User: My target is a CheY-like chemotaxis protein from Hyphomicrobiales: MTGGQGRTPPSSVVLIVEDDALLRMLAADVVEDAGHVAVQARDADEALAILRTRRDIAMVFTDINMPGSMNGLELAYAVRAGWPPIKIVVASGRIRLSPAEMPPECDFLGKPYLMSDLTAQLQSLAGRNPICA

The starting design is a 90-residue minibinder: MSERKRKLAERIERKYDRIADKFVKEELEEYRGYMSKEELIEKFEKKFENFKPQQSEYLVKQYGFSPEVANKILEAFIENMVKVVEEGYQ

Predicted structure:
Amino acid sequence: MTGGQGRTPPSSVVLIVEDDALLRMLAADVVEDAGHVAVQARDADEALAILRTRRDIAMVFTDINMPGSMNGLELAYAVRAGWPPIKIVVASGRIRLSPAEMPPECDFLGKPYLMSDLTAQLQSLAGRNPICA
Amino acid sequence: MSERKRKLAERIERKYDRIADKFVKEELEEYRGYMSKEELIEKFEKKFENFKPQQSEYLVKQYGFSPEVANKILEAFIENMVKVVEEGYQ
Repeated sequence: MTGGQGRTPPSSVVLIVEDDALLRMLAADVVEDAGHVAVQARDADEALAILRTRRDIAMVFTDINMPGSMNGLELAYAVRAGWPPIKIVVASGRIRLSPAEMPPECDFLGKPYLMSDLTAQLQSLAGRNPICA
Repeated sequence: MSERKRKLAERIERKYDRIADKFVKEELEEYRGYMSKEELIEKFEKKFENFKPQQSEYLVKQYGFSPEVANKILEAFIENMVKVVEEGYQ
């Protein structure tokens, strides 16, 4: 019981990719409440630019249906290929994806997801190293 | 409600005021030329009602608020969004 009391898990950097500004800002608040650092991107192009310049992203949380050059599923594949250690969570409101449709080791949340579901995904970051650590 | 919980509710409300300000400013930049003020407010209110149950549950679970207090915080949030639209649109 006492063994866990004095420890604070290291904070991680979570990239939130979501074109809906309200969803994006509320998700960022959940990430910050969990003791992590939220970085926001409005589309896949912005997300990739951030990933190319930062080495400390531990998780990408992306909506599937986004405007721009690629959707969130395409982004998830690009992240898995280019940054293998990063945890990927994909959110979709209209179409559930089978595991075969997603990149390897990618988690799925159905929209409307509970913010507690996002919190649960963030708990898996304990014990994971950032990509540049 | 204890004084500690009351101060926490006030802190969350202030955080949500900042989120509302940022959200509305971003939306106005995108939509001012495409929607009337009234259309934008209706869009925000409809979107918020879809989120309200999930966000209420989060406030209860994360902060230990009663559902009544969580709902009051969320109603203040949407009211502030509307006020920021009204002030920022013209």

How does it sit?

Model: All structures and outcomes here are computed by comparing predicted interfaces, not measured. Binder Phe23, Phe51 and Phe77, one from each helix, gather around target Leu22. Binder Lys15 forms salt bridges with target Asp29 and Asp33, Glu26 with target Arg24, and Lys47 with target Asp20. Binder Tyr58 and Tyr63 hydrogen-bond to target Asp33. This is our template, the best design so far, on which edits are made.

User: What do Glu57Ser and Tyr58Lys do?

Model: The design scores far below the template, with no reliable placement. Binder Glu57 originally rests on target Leu114, and Tyr58 on target Val30, Asp33 and Met115. Lysine may replace that ring poorly, though neither edit is isolated.

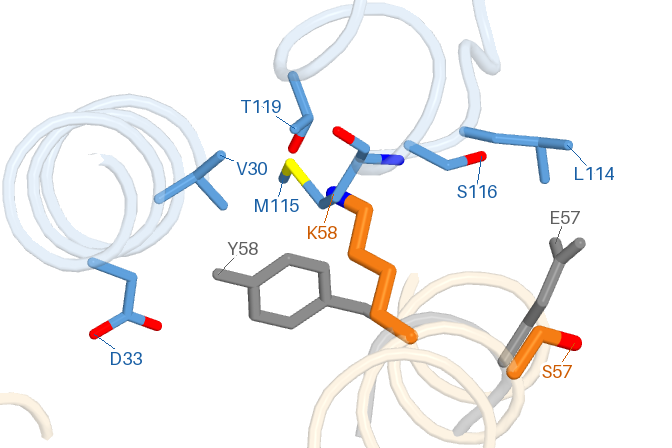
Tyr58Lys and Glu57Ser are overlaid on the template pose near target Val30, Asp33, Leu114 and Met115, with old side chains gray, new ones orange and target residues blue. Each close-up shows one of several predicted models, with close polar atoms joined by dashes; a bond that most other predictions lack is treated as absent in the text.

User: And Lys22Phe with Glu57Leu?

Model: The modelled interaction gets much weaker. The original side chains lie against target Met25 and Leu114. Hydrophobic replacements seem compatible with those partners, but no dependable pose emerges to explain the drop.

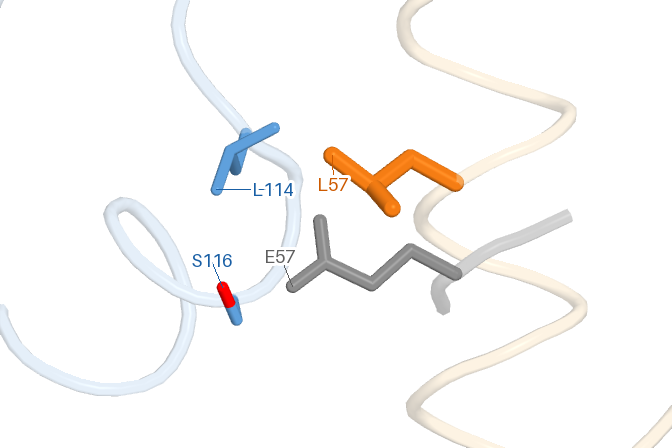
Glu57Leu is shown with target Leu114 and Ser116.

User: What about Glu57Ile and Tyr63Asp?

Model: This ranks far worse, and its docking is uncertain. Besides altering the contact with target Leu114, it trades a hydrogen-bond donor to target Asp33 for a negative charge, which could repel it.

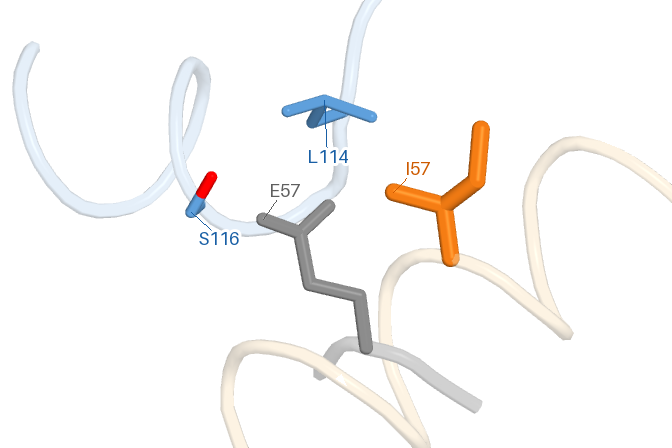
Glu57Ile appears beside target Leu114 and Ser116.

User: How do Phe23Ile, Glu26Trp and Gln54Trp fare?

Model: They come out far behind in the prediction, without a settled pose. The binder gives up its ring on target Ala21 and Leu22 and its salt bridge to target Arg24, while tryptophan may crowd target Leu114.

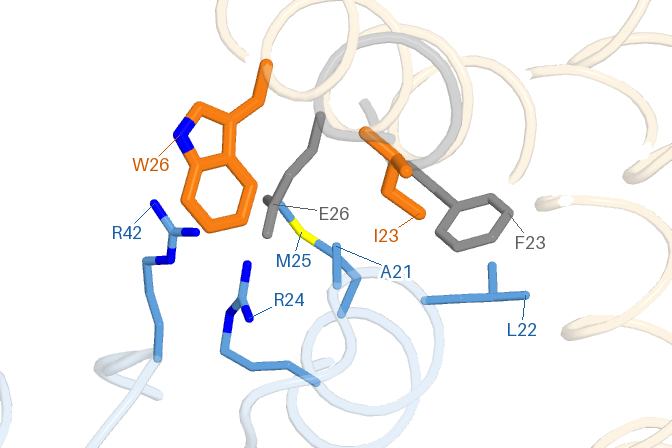
Glu26Trp and Phe23Ile are drawn with target Ala21, Leu22, Arg24 and Met25.

User: Suppose the edits are Glu26Met, Glu57Trp and Gln62Tyr?

Model: That design ranks much worse. Binder Met26 still touches target Met25 but cannot form the salt bridge to Arg24. Binder position 57 moves from target Leu114 to Ser116, and Tyr62 reaches target Thr119. The new packing apparently fails to offset the losses.

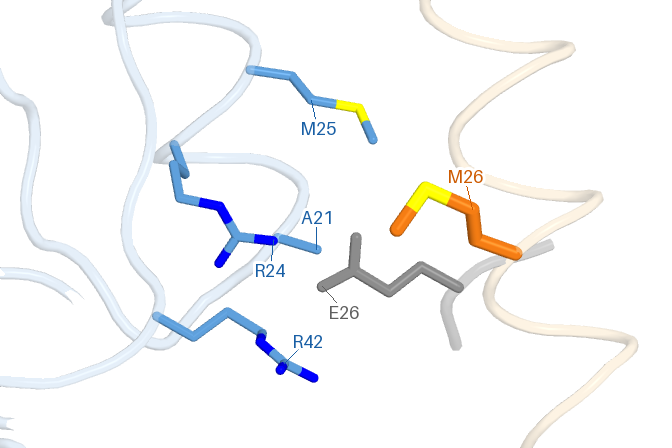
Glu26Met is shown near target Arg24 and Met25.

User: What happens with Phe23Asn and Glu27Gln?

Model: The predicted interaction weakens sharply. Binder Asn23 keeps target Ala21 and Leu22, adds Met25 and hydrogen-bonds to the Leu22 backbone, while binder Gln27 settles against Ala21. However, binder Phe77 loses target Leu26. A small amide probably covers this nonpolar patch less well than a ring.

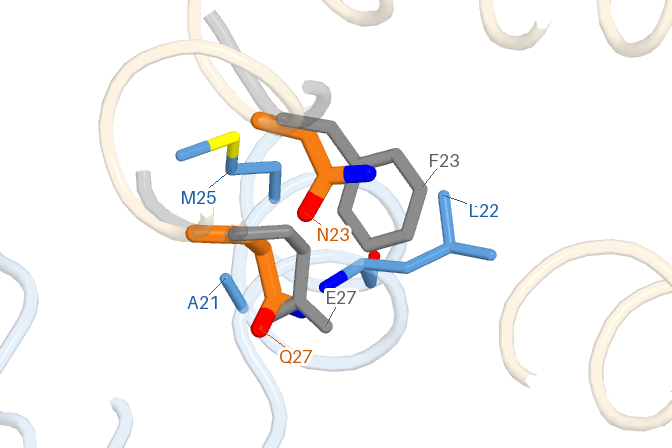
Phe23Asn and Glu27Gln appear with target Ala21, Leu22 and Met25.

User: And Glu26Arg, Lys47Arg and Lys61Ile?

Model: Together they score far below the template. Binder Arg47 preserves the salt bridge to target Asp20, and Ile61 gains target Leu114. But binder Arg26 puts a positive charge beside target Arg24, plausibly turning attraction into repulsion.

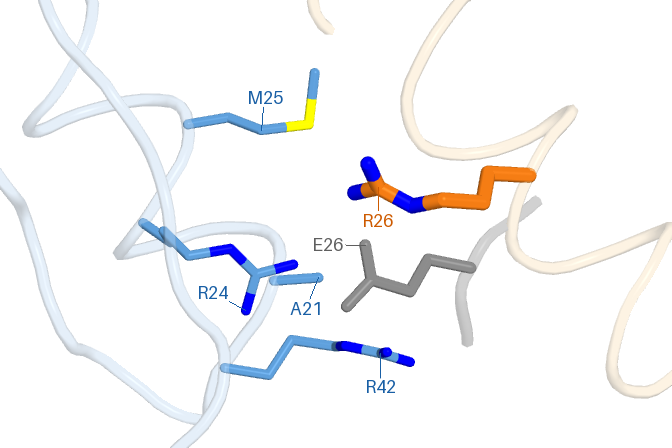
Glu26Arg is drawn with target Ala21, Arg24, Met25 and Arg42.

User: What about Lys22Ile, Glu57Trp and Tyr58Val?

Model: The design ranks worse, and the binder shifts. Its Ile22 stays on target Met25, and Trp57 lies against target Pro112 and Leu114. Its Val58 only grazes the target, so losing tyrosine's packing and hydrogen bond may contribute.

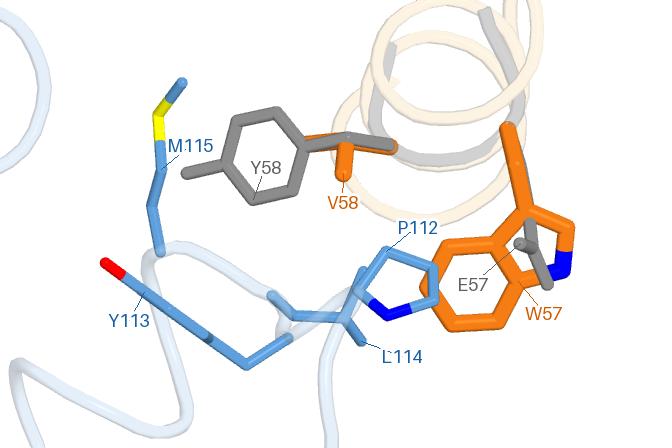
Tyr58Val and Glu57Trp appear near target Pro112, Tyr113 and Leu114, with the old binder overlaid on the new pose.

User: How about Tyr16Lys, Lys22Val and Gln54Ala?

Model: They fall far behind in the prediction. In the template, binder Tyr16 brushes target Asp29, Lys22 meets target Met25, and Gln54 meets target Leu114. The variant has no trustworthy pose, leaving the cause open.

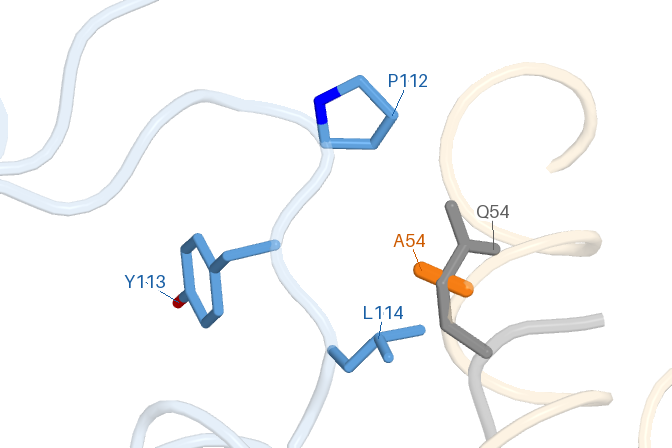
Gln54Ala is shown with target Pro112, Tyr113 and Leu114.

User: What do Gln55Tyr, Tyr58Leu and Tyr63His give?

Model: A much weaker modelled interaction. Binder Tyr55 keeps target Leu26 and adds Met115, and binder Leu58 retains target Val30 and Met115. Yet the tyrosine hydrogen bonds to target Asp33 vanish, as does binder Glu26's salt bridge. Nonpolar contact alone seems insufficient here.

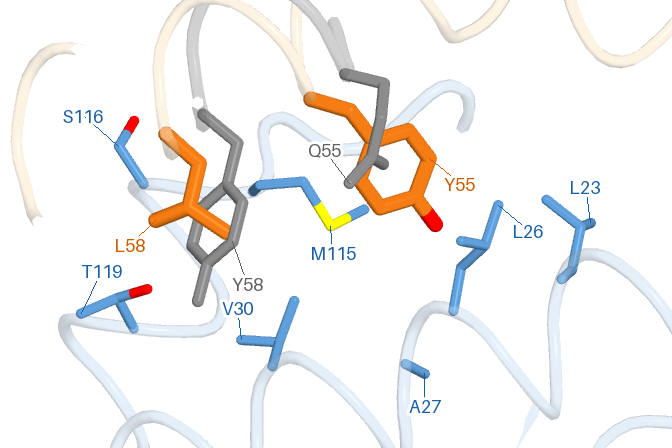
Tyr58Leu and Gln55Tyr are drawn with target Leu26, Val30 and Met115.

User: And Lys22Arg, Phe51Tyr and Tyr58Leu?

Model: This scores far below the template. Binder Arg22 keeps target Met25, while Tyr51 trades packing on target Leu22 for a hydrogen bond to Asp20. Binder Leu58 holds only target Met115, again suggesting that tyrosine fits there better.

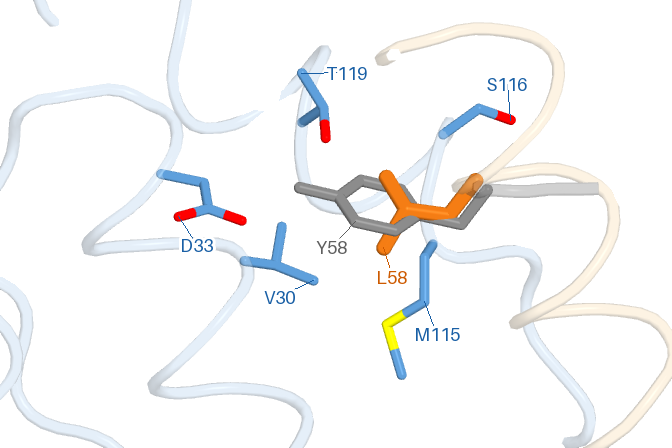
Tyr58Leu appears beside target Val30, Asp33 and Met115.

User: What happens with Lys15Leu and Lys47Arg?

Model: The pair ranks far worse, and the binder cannot be placed reliably. Arginine could still pair with target Asp20, but leucine cannot form salt bridges to target Asp29 and Asp33. Both designs carrying Arg47 fall behind, so either edit may matter.

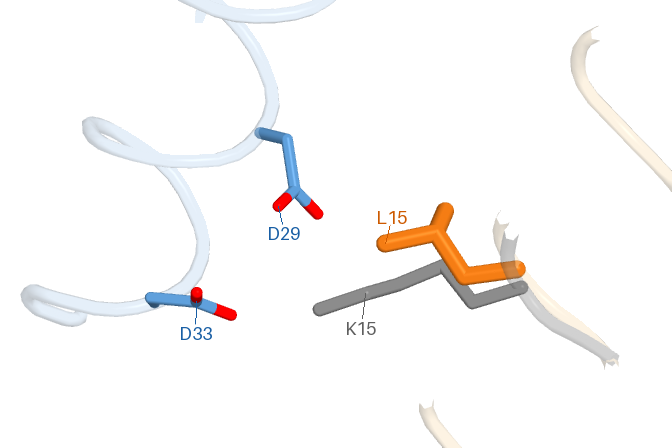
Lys15Leu is overlaid on the template pose beside target Asp29 and Asp33.

User: How do Phe51Met and Gln54Asn fare?

Model: They come out ahead in the prediction, and both enter the template. Binder Met51 keeps target Leu22 and Leu23 and adds Leu26. Binder Asn54 stays on target Leu114 and gains hydrogen bonds to the backbone of Tyr113 and Met115. Flexible methionine may conform to the leucines, and the shorter amide may align better with that backbone, but their effects cannot be separated.

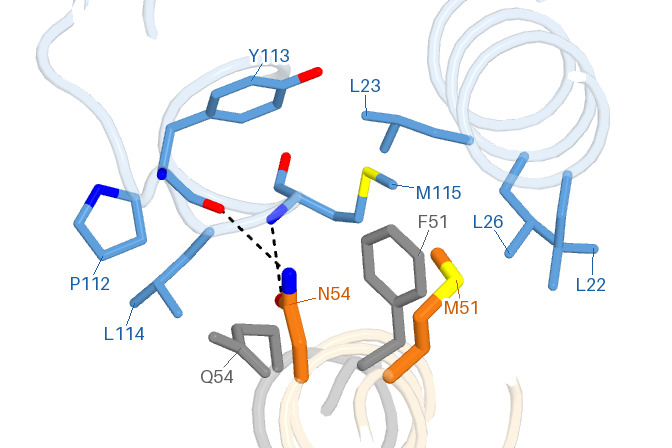
Phe51Met and Gln54Asn are shown with target Leu22, Leu23, Leu26, Tyr113, Leu114 and Met115.

User: What about Ile19Phe and Tyr58Asp?

Model: The design scores far below the new template and lacks a convincing pose. Phenylalanine adds bulk where binder Ile19 meets target Asp29. Aspartate removes the ring from target Val30 and Met115 and may repel Asp33.

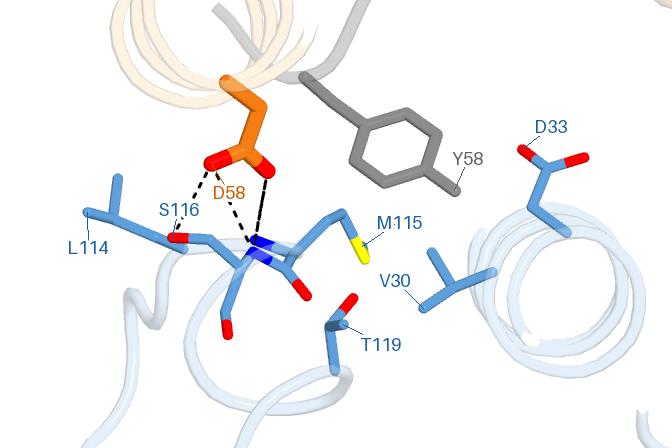
Tyr58Asp is drawn near target Val30, Asp33 and Met115.

User: And Lys22Ala, Gln62Phe and Gly88Ala?

Model: The modelled interaction gets stronger, so all three join the template. Binder Ala22 still touches target Met25. Binder Phe62 rests against target Asp33, which glutamine only skims, and binder Tyr63 now packs there too. Binder position 88 makes no lasting contact either way, though alanine may steady its helix. No single edit can take the credit.

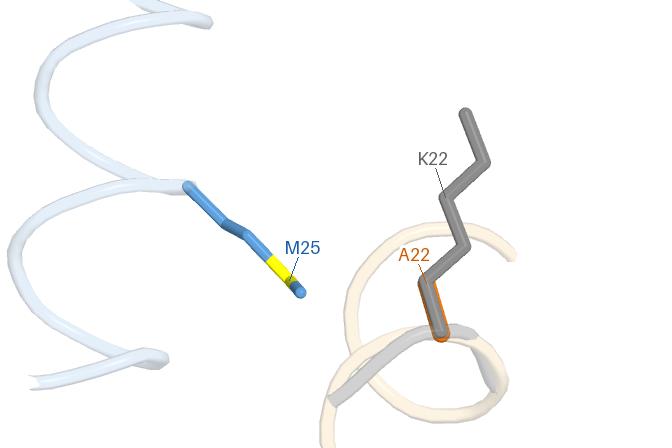
Lys22Ala appears beside target Met25.

User: What do Glu42Gln and Lys52Arg do?

Model: The design ranks about level with the template, which stays as it is. Neither binder position consistently touches the target before or after, which probably explains the tie.

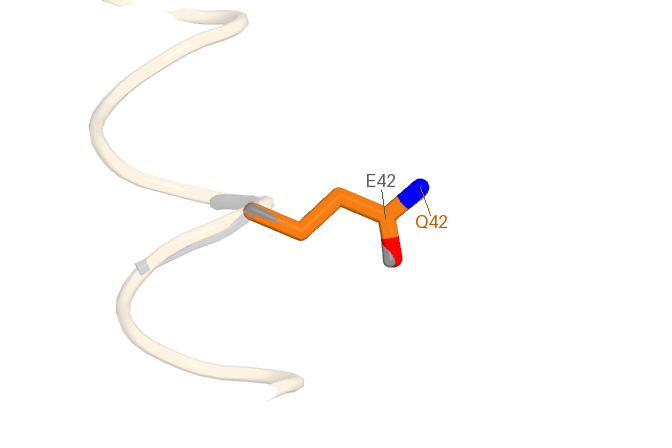
Glu42Gln is shown with no target residue close enough to draw.

User: Which design is best overall?

Model: The one carrying Lys22Ala, Phe51Met, Gln54Asn, Gln62Phe and Gly88Ala ranks far better than the start and has a confidently predicted interface: MSERKRKLAERIERKYDRIADAFVKEELEEYRGYMSKEELIEKFEKKFENMKPNQSEYLVKFYGFSPEVANKILEAFIENMVKVVEEAYQ

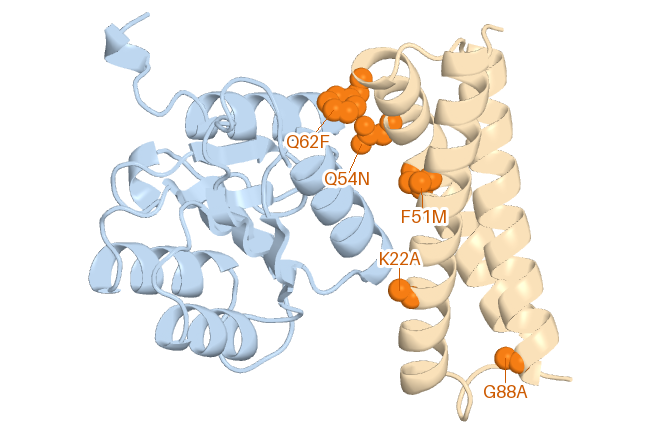
The final complex shows the target in pale blue and the binder in pale orange, with side chains that differ from the start as orange spheres.

User: What does this target want from a binder?

Model: The predictions favor a nonpolar center, with binder Phe23, Met51, Phe77 and Met81 covering target Ala21, Leu22 and Leu26. Around it they favor complementary charges: binder Lys15 for target Asp29 and Asp33, Glu26 for target Arg24, and Lys47 for target Asp20.

They also favor a short amide at binder position 54, bonding to the backbone of target Tyr113 and Met115, and aromatics at binder positions 58, 62 and 63 around target Asp33, with tyrosine hydroxyls at 58 and 63. Alanine suffices at binder position 22.

The predictions argue against removing the salt bridges, facing target Arg24 or Asp33 with a like charge, and replacing binder Phe23 or Tyr58. Every design replacing binder Glu57 also falls behind, although its contacts do not explain why. Since all edits come in groups, these preferences for individual positions remain inferences.